Shaping a nanobody against a bacterial AMMECR1 domain-containing protein

The target, a bacterial AMMECR1 domain-containing protein: MDIYIKLAKETIKNYLLTKKTLNVPKDLPEELLAKRAGVFICFKNKGELRGCIGTFLPVYANIAEEIINNTIAAATQDHRFIPVSAVELDQLKITIDILSESVRIEDEEINQLDPKIYGIVVKSEDGYKTGLLLPDLEGVDTVEEQVSIACQKAGIDHYVENFFVYKFTVTRHEEK

The starting nanobody: EVQLVESGGGLVQAGGSLRLSCVASGITDSSGPLAWYRQPPGNERDWVATIFDDRTDYADSVKGRFTVSRDNAKNTLYLQMNSLEPEDTATYYCWDDQNLIWGQGTLVTVSS

Predicted structure:
Amino acid sequence: MDIYIKLAKETIKNYLLTKKTLNVPKDLPEELLAKRAGVFICFKNKGELRGCIGTFLPVYANIAEEIINNTIAAATQDHRFIPVSAVELDQLKITIDILSESVRIEDEEINQLDPKIYGIVVKSEDGYKTGLLLPDLEGVDTVEEQVSIACQKAGIDHYVENFFVYKFTVTRHEEK
Amino acid sequence: EVQLVESGGGLVQAGGSLRLSCVASGITDSSGPLAWYRQPPGNERDWVATIFDDRTDYADSVKGRFTVSRDNAKNTLYLQMNSLEPEDTATYYCWDDQNLIWGQGTLVTVSS
């Protein structure tokens, strides 16, 4: 079992049964204990989205803590869904995306992006409107769709407003 | 329009205390983590503290000395900083990860 997935599973099991946040295991690889990144945690139950919460910039001490905290958030604090219950645990499937740093890209590069590989951030020129779209989303097959959806989420009218585009990649860990 | 405005910075002697505020305006959905970062002179921004729902977490360098809190009625994030040391000197920024926005920063200078 993937160590990232194992950590998330231990976290949600511990939290639902005890209402306590799992302490970071001391025997984790250095990548999890020493490096920082934004992390998205998504749960599905029988193929249906059950919760998906993450951080774009790291807001915890390391990736392990990011996974632990965002797992609890995705399970219990995604307001689109009621909190996950302990009886659901065996049916949940977990996806973990570890985000790269984002890089601003120019207009000519935007048309070259593969939305299966790159996520994007769009930001209005004045900086007050921001939207994010992860890579490899179902139903998002072109960069034009990706930009349109990200702008819609940000409240940017991409036909009339100037905006900047940033790209990033994810390292995806999936439960089979 | 979503904006974050920090205040409460200033000059303080080592061992002293300051309380920083971050007022959010135009935020209609702030269900994600809110964080404090700091940028020491000549350095990159470092994470300081996070509050998400009823959970808080702190960088090791500030644990036990700093307390993050929020007042949802005022849309305000706080950082209570006690037992300040010269290495706490930095520009302090609030970060709203869900809205992907920074505040403008407030300077804290801790003199020996």

The site centres on the target's stretch from Gly54 to Ala61, flanked by helical residues Asn69 to Gln77 and by Tyr128 to Leu132. Numbering runs sequentially along each chain, without an antibody scheme. Every structure and outcome here is computed, and nothing is measured. Each step makes replacements in the incumbent, the best nanobody so far.

We begin with glycine in place of Ala35, which rests on target Val59, and glutamate in place of Asp53, which hydrogen-bonds to target Gln77. Does the variant gain or lose affinity? It is predicted to lose a great deal. No reliable binding pose emerges. Glycine gives up a methyl group and glutamate may overreach its partner, but either could be responsible.

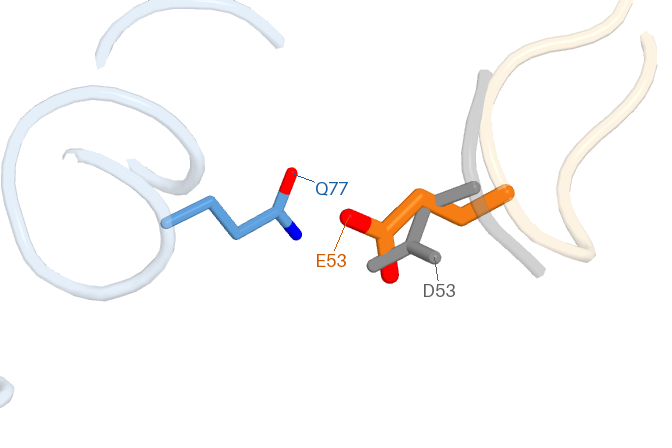
Glutamate in place of Asp53 beside target Gln77, with old side chains gray, new ones orange and target residues blue in these close-ups. Each close-up shows one of several predicted models, with close polar atoms joined by dashes; the discussion ignores those that don't recur across predictions.

Next come tryptophan in place of Asp53, the partner of target Gln77, and alanine in place of CDR3's Leu100, which lies against target Phe56, Thr130 and Leu132. If built, would this variant beat the incumbent? Probably not; it is predicted to fall far short, with no dependable pose. Alanine may leave a largely hydrophobic patch uncovered, and tryptophan may crowd a polar spot.

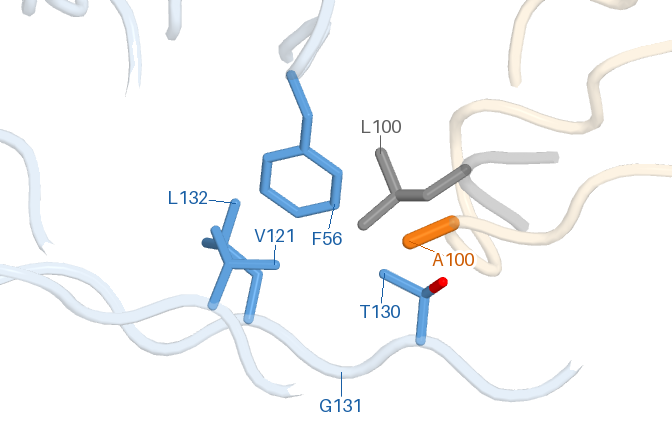
Alanine in place of Leu100, with target Phe56, Val121, Thr130, Gly131 and Leu132.

Take asparagine in place of CDR1's Pro33, which touches target Val59, and serine in place of Leu100, on that same patch. Would you judge this a better or a worse binder? A much worse one, by prediction, and its placement is uncertain. Both replacements put polar groups where hydrocarbon meets hydrocarbon, a plausible cost.

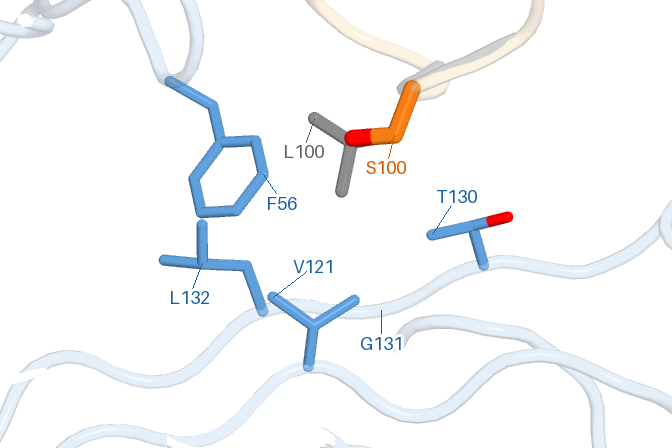
Serine in place of Leu100, laid onto the earlier pose, with target Phe56, Val121, Thr130, Gly131 and Leu132.

What is the verdict on histidine in place of Asn99, a CDR3 residue that only grazes target Thr130? Indifferent: no real change in predicted binding. Histidine grazes the same residue, so this position seems to contribute little. The starting design remains the incumbent.

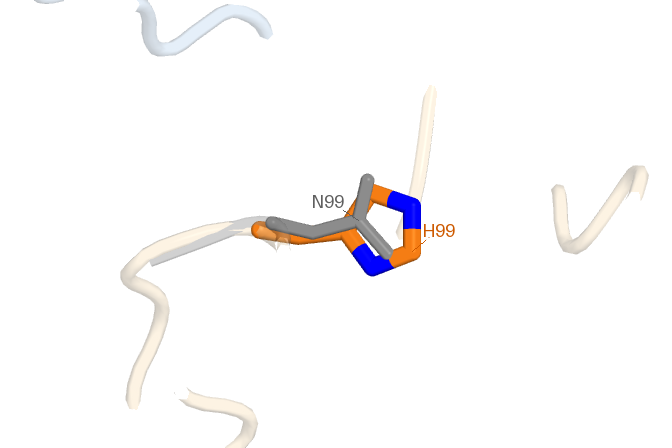
Histidine in place of Asn99, with no target residue near enough to draw.

Now consider isoleucine in place of Pro33, on target Val59, and threonine in place of CDR2's Asp57, which leans on target Tyr60 near Glu65. What is your estimate: is binding strengthened, weakened or preserved? Strengthened, by the computed estimate, and both replacements carry forward. Isoleucine reaches target Thr55 as well as Val59, while threonine keeps the Tyr60 contact and removes a negative charge near Glu65. Added packing, relieved repulsion or both could explain the gain.

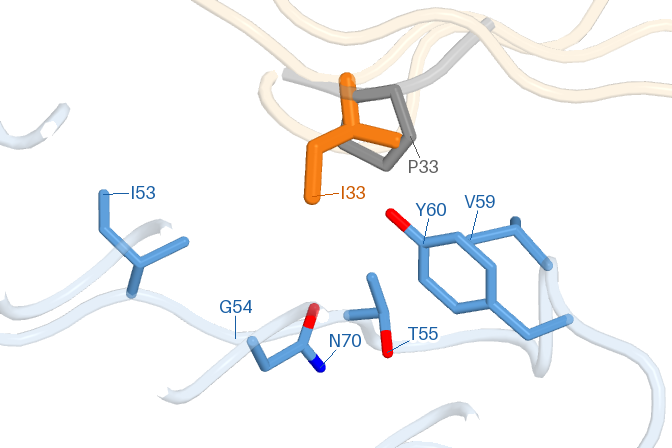
Isoleucine in place of Pro33, with target Ile53, Gly54, Thr55, Val59, Tyr60 and Asn70.

Ser31 just brushes target His79, while Leu100 covers its patch and now hydrogen-bonds through its backbone to target Thr130. Would threonine in place of Ser31, with glycine in place of Leu100, disrupt binding? Yes, severely, the prediction says, and no convincing pose remains. Glycine is the likelier culprit, since it removes the side chain and may loosen the loop, though it is not tested alone.

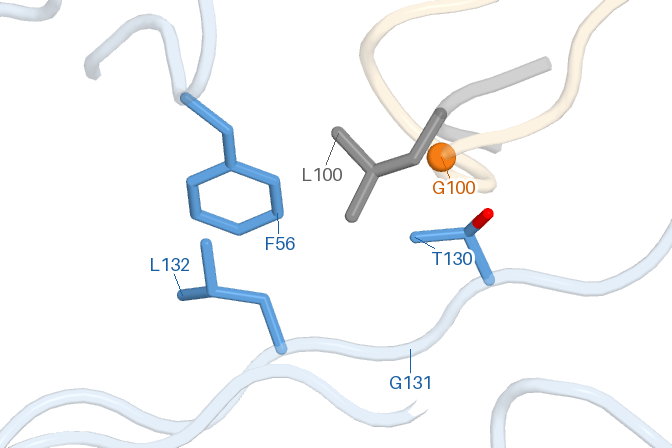
Glycine in place of Leu100, with target Phe56, Thr130, Gly131 and Leu132.

In CDR2, Arg55 hydrogen-bonds to target Asn69 and Gln77 and touches Ile72, while Thr57 meets target Tyr60. With tryptophan in place of Arg55 and proline in place of Thr57, is affinity gained or lost? Predicted affinity falls sharply, and the complex cannot be placed with confidence. Tryptophan cannot reproduce arginine's flexible polar reach, and proline may distort the backbone.

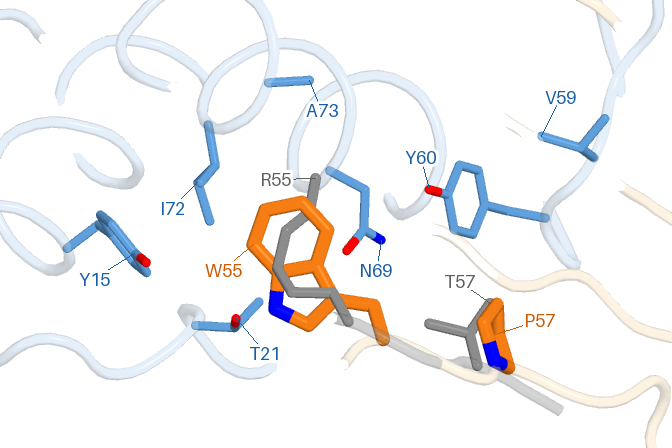
Tryptophan in place of Arg55 and proline in place of Thr57, with target Tyr15, Thr21, Val59, Tyr60, Asn69, Ile72 and Ala73.

Thr50 hydrogen-bonds to the backbone of target Val59 and nestles against Val59 and Tyr60. Suppose we put lysine in place of Thr50 and phenylalanine in place of Leu100, over target Phe56, Thr130 and Leu132. Would that beat the incumbent? Probably not; it is expected to trail badly, and no trustworthy pose is found. Lysine may bury a charge in tight quarters, and a rigid ring may not fit where leucine does.

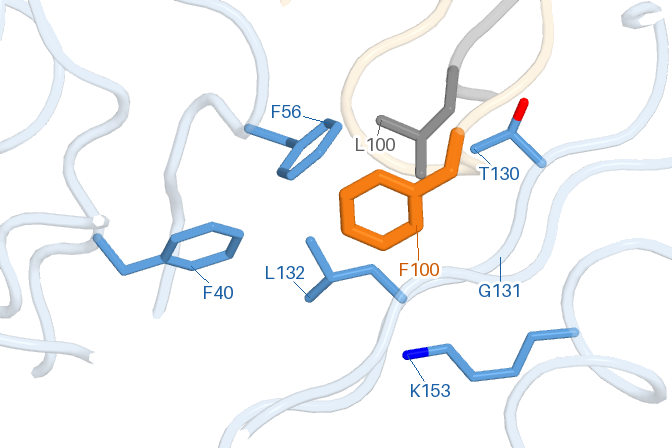
Phenylalanine in place of Leu100, with target Phe40, Phe56, Thr130, Gly131, Leu132 and Lys153.

Phe52 lies on target Ala73 and Gln77. Asp97, in CDR3, touches target Thr55 and Phe56 and hydrogen-bonds to the backbone of Phe56 and Leu57. Do methionine in place of Phe52 and tyrosine in place of Asp97 make a better or a worse binder? Far worse, as modelled. Methionine keeps only Gln77, and tyrosine lies against target Ile53 and Thr55 without the backbone bonds. The nanobody shifts, making some new contacts, but its Glu1 and Gln3 leave target Tyr128 and its Ala35 leaves Val59. The bulky ring may be what displaces it.

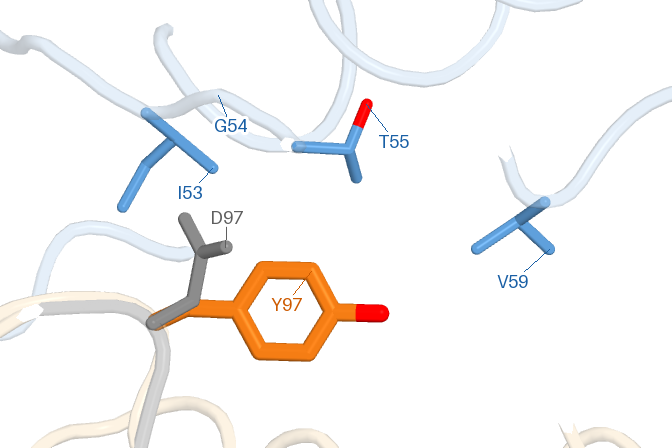
Tyrosine in place of Asp97, the old binder laid onto the new pose, with target Ile53, Gly54, Thr55 and Val59.

What is the verdict on asparagine in place of Phe52, over target Ala73 and Gln77, together with histidine in place of Thr57, against target Tyr60? Favorable: predicted binding is stronger, and this becomes the incumbent. Asn52 hydrogen-bonds to target Tyr60 and Gln77, and His57 keeps the Tyr60 contact while bonding to target Asn69. The binder's Asp53 and Arg55 give up their bonds to Gln77 and Asn69, respectively. The new pair apparently serves these polar partners better, though the credit cannot be divided.

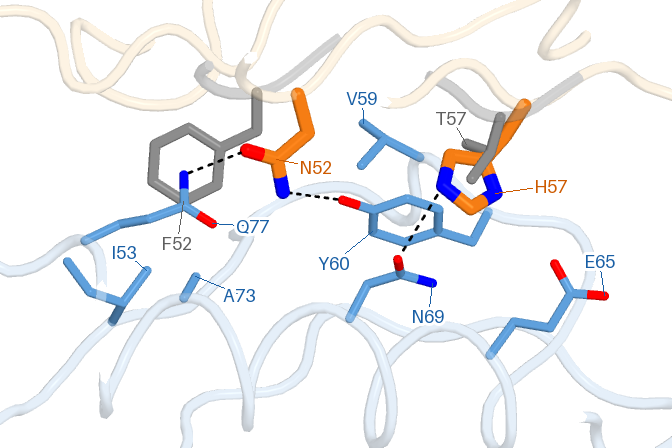
Asparagine in place of Phe52 and histidine in place of Thr57, with target Ile53, Val59, Tyr60, Glu65, Asn69, Ala73 and Gln77.

Asp97 still bonds to the backbone of target Phe56 and Leu57. Would you estimate that asparagine in place of Asp97 strengthens, weakens or preserves binding? It strengthens it, by this prediction, and carries forward. Asn97 bonds to the backbone of target Gly54 and Phe56 and touches Thr55, while the binder's Trp95 gains contact with Phe56. This lone replacement earns the credit, probably because an amide of aspartate's size can donate as well as accept hydrogen bonds without burying a charge.

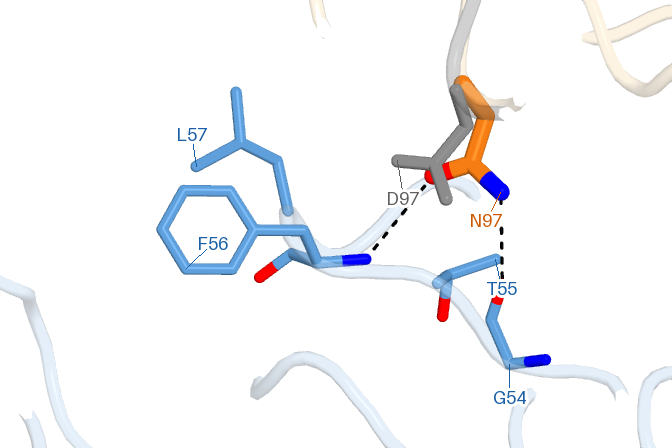
Asparagine in place of Asp97, with target Gly54, Thr55, Phe56 and Leu57.

Asp53 now only skims target Gln77, as Asn99 skims target Thr130. Would glycine in place of Asp53 and histidine in place of Asn99 disrupt binding? No, modelled binding looks undisturbed, and the incumbent stays. Both contacts remain marginal. The binder's Asn52 loses its bond to target Tyr60, which suggests that bond is dispensable.

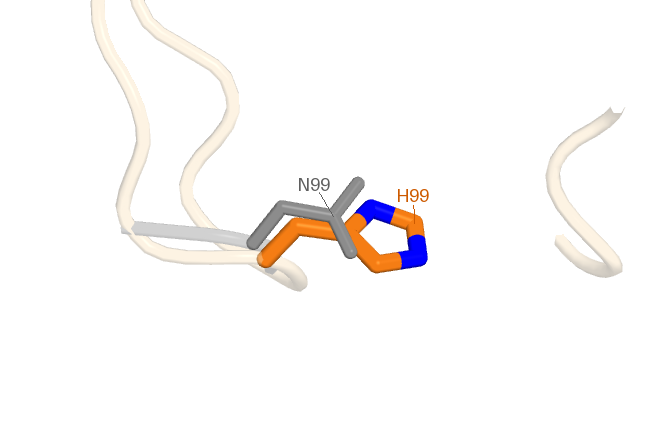
Histidine in place of Asn99, with no target residue within drawing range.

Try asparagine in place of Ser31, at the fringe of target Gln77 and His79, with glycine in place of Asp53, also at the edge of Gln77. Is affinity gained or lost? Neither; predicted affinity is about unchanged, and nothing is kept. Asn31 brushes Gln77 and Gly53 makes no lasting contact, so little seems at stake here.

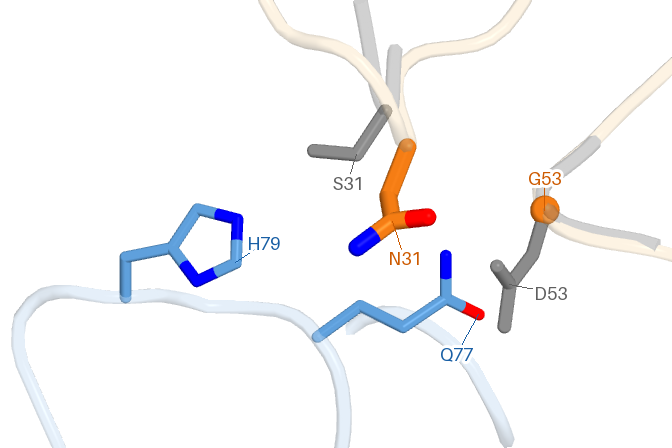
Asparagine in place of Ser31 and glycine in place of Asp53, with target Gln77 and His79.

Gln98 has no stable partner, and Asn99 hardly meets target Thr130. Would a nanobody with alanine in place of Gln98 and histidine in place of Asn99 beat the incumbent? Probably not; they are predicted to be even, so the incumbent stands. Neither position gains a contact, and the bond from the binder's Asn52 to target Tyr60 again lapses without evident cost.

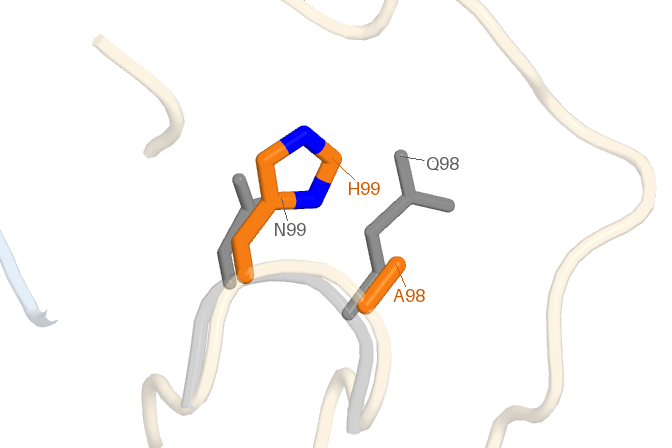
Histidine in place of Asn99 and alanine in place of Gln98, with no target residue close enough to show.

Thr50 bonds to the backbone of target Val59, His57 bonds to target Asn69, and both touch Tyr60. How would you assess alanine in place of Thr50 with isoleucine in place of His57: better or worse? Much worse, in the computed result. Ala50 touches only Val59 and Ile57 only Tyr60. Both hydrogen bonds vanish, as does the one from the binder's Asn52 to target Gln77. The binder's Ile33 picks up a contact with Val59, but packing apparently cannot repay those polar losses.

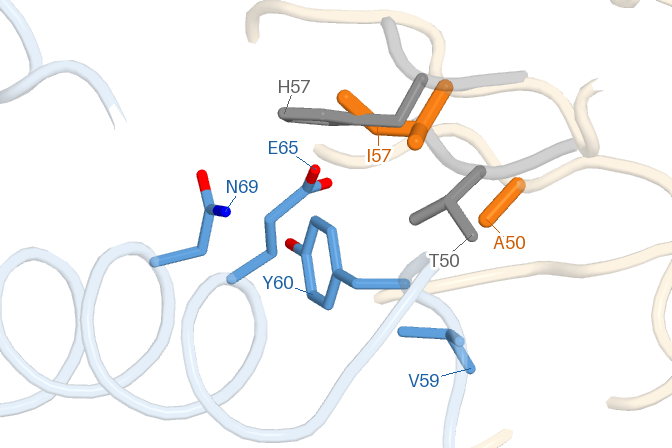
Isoleucine in place of His57 and alanine in place of Thr50, with target Val59, Tyr60, Glu65 and Asn69.

What is the verdict on leucine in place of His57, the partner of target Tyr60 and Asn69, with tyrosine in place of Trp95, which covers target Phe56 and Leu57? Unfavorable: predicted binding is weaker. The leucine keeps Tyr60 but cannot bond to Asn69, and the tyrosine trades Phe56 for Val59. The binder's Asn52 and Asn97 lose their bonds to target Gln77 and Phe56, and its Leu100 leaves Leu132. New contacts from the binder's Asp53 to target Gln77 and Asp54 to target Tyr15 seem insufficient compensation.

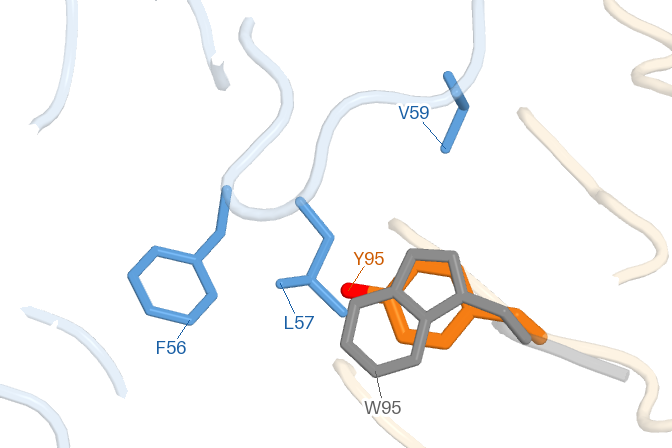
Tyrosine in place of Trp95, with target Phe56, Leu57 and Val59.

Consider tyrosine in place of Thr50, against target Val59 and Tyr60, and serine in place of Ile101, which lightly brushes target Gly127, Tyr128 and Thr130. By your estimate, is binding strengthened, weakened or preserved? Greatly weakened, by this prediction, with no credible pose. Tyrosine is probably too large for threonine's niche, although serine may contribute.

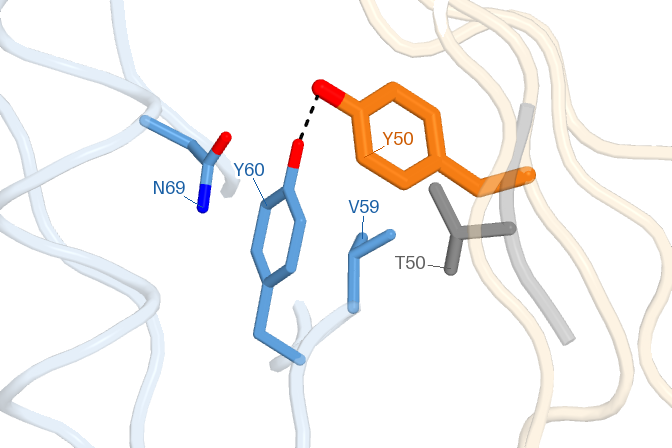
Tyrosine in place of Thr50, with target Val59, Tyr60 and Asn69.

The best design overall carries Ile33, Asn52, His57 and Asn97 and is predicted to bind far better than the start, with a confidently modelled interface: EVQLVESGGGLVQAGGSLRLSCVASGITDSSGILAWYRQPPGNERDWVATINDDRTHYADSVKGRFTVSRDNAKNTLYLQMNSLEPEDTATYYCWDNQNLIWGQGTLVTVSS

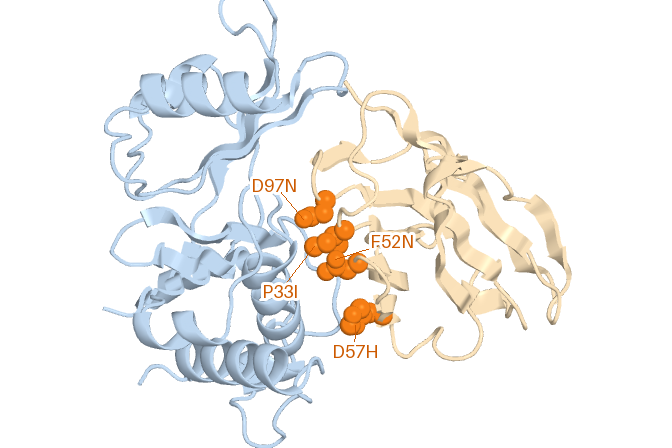
The final complex, with the target pale blue, the binder pale orange and side chains that differ from the start as orange spheres.

What, then, does this target want? The predictions favor hydrophobic cover for its central stretch, with small polar groups reaching the backbone. The binder's Ala35 and Trp47 meet target Val59, Tyr37 bonds to the backbone of target Pro58, and Trp95 and Trp102 cover target Leu57. Position 97 favors a compact neutral amide, the only gain traced to a single replacement. Position 50 appears to need threonine's size and hydroxyl, and position 100 leucine's shape, since every variant at either fares badly, though always alongside another replacement.

Toward target Asn69 and Gln77, the predictions favor hydrogen-bonding side chains: the binder's Asn52, Arg55 and His57. Ile33 arrives with a gain but holds no steady contact in the final model, while binder positions 31, 53, 98 and 99 tolerate the modest changes tried on this design. The predictions argue against bulk at 50 or 97, against shrinking Leu100, and against putting an acid at 57, near target Glu65, or trading that histidine for plain hydrocarbon.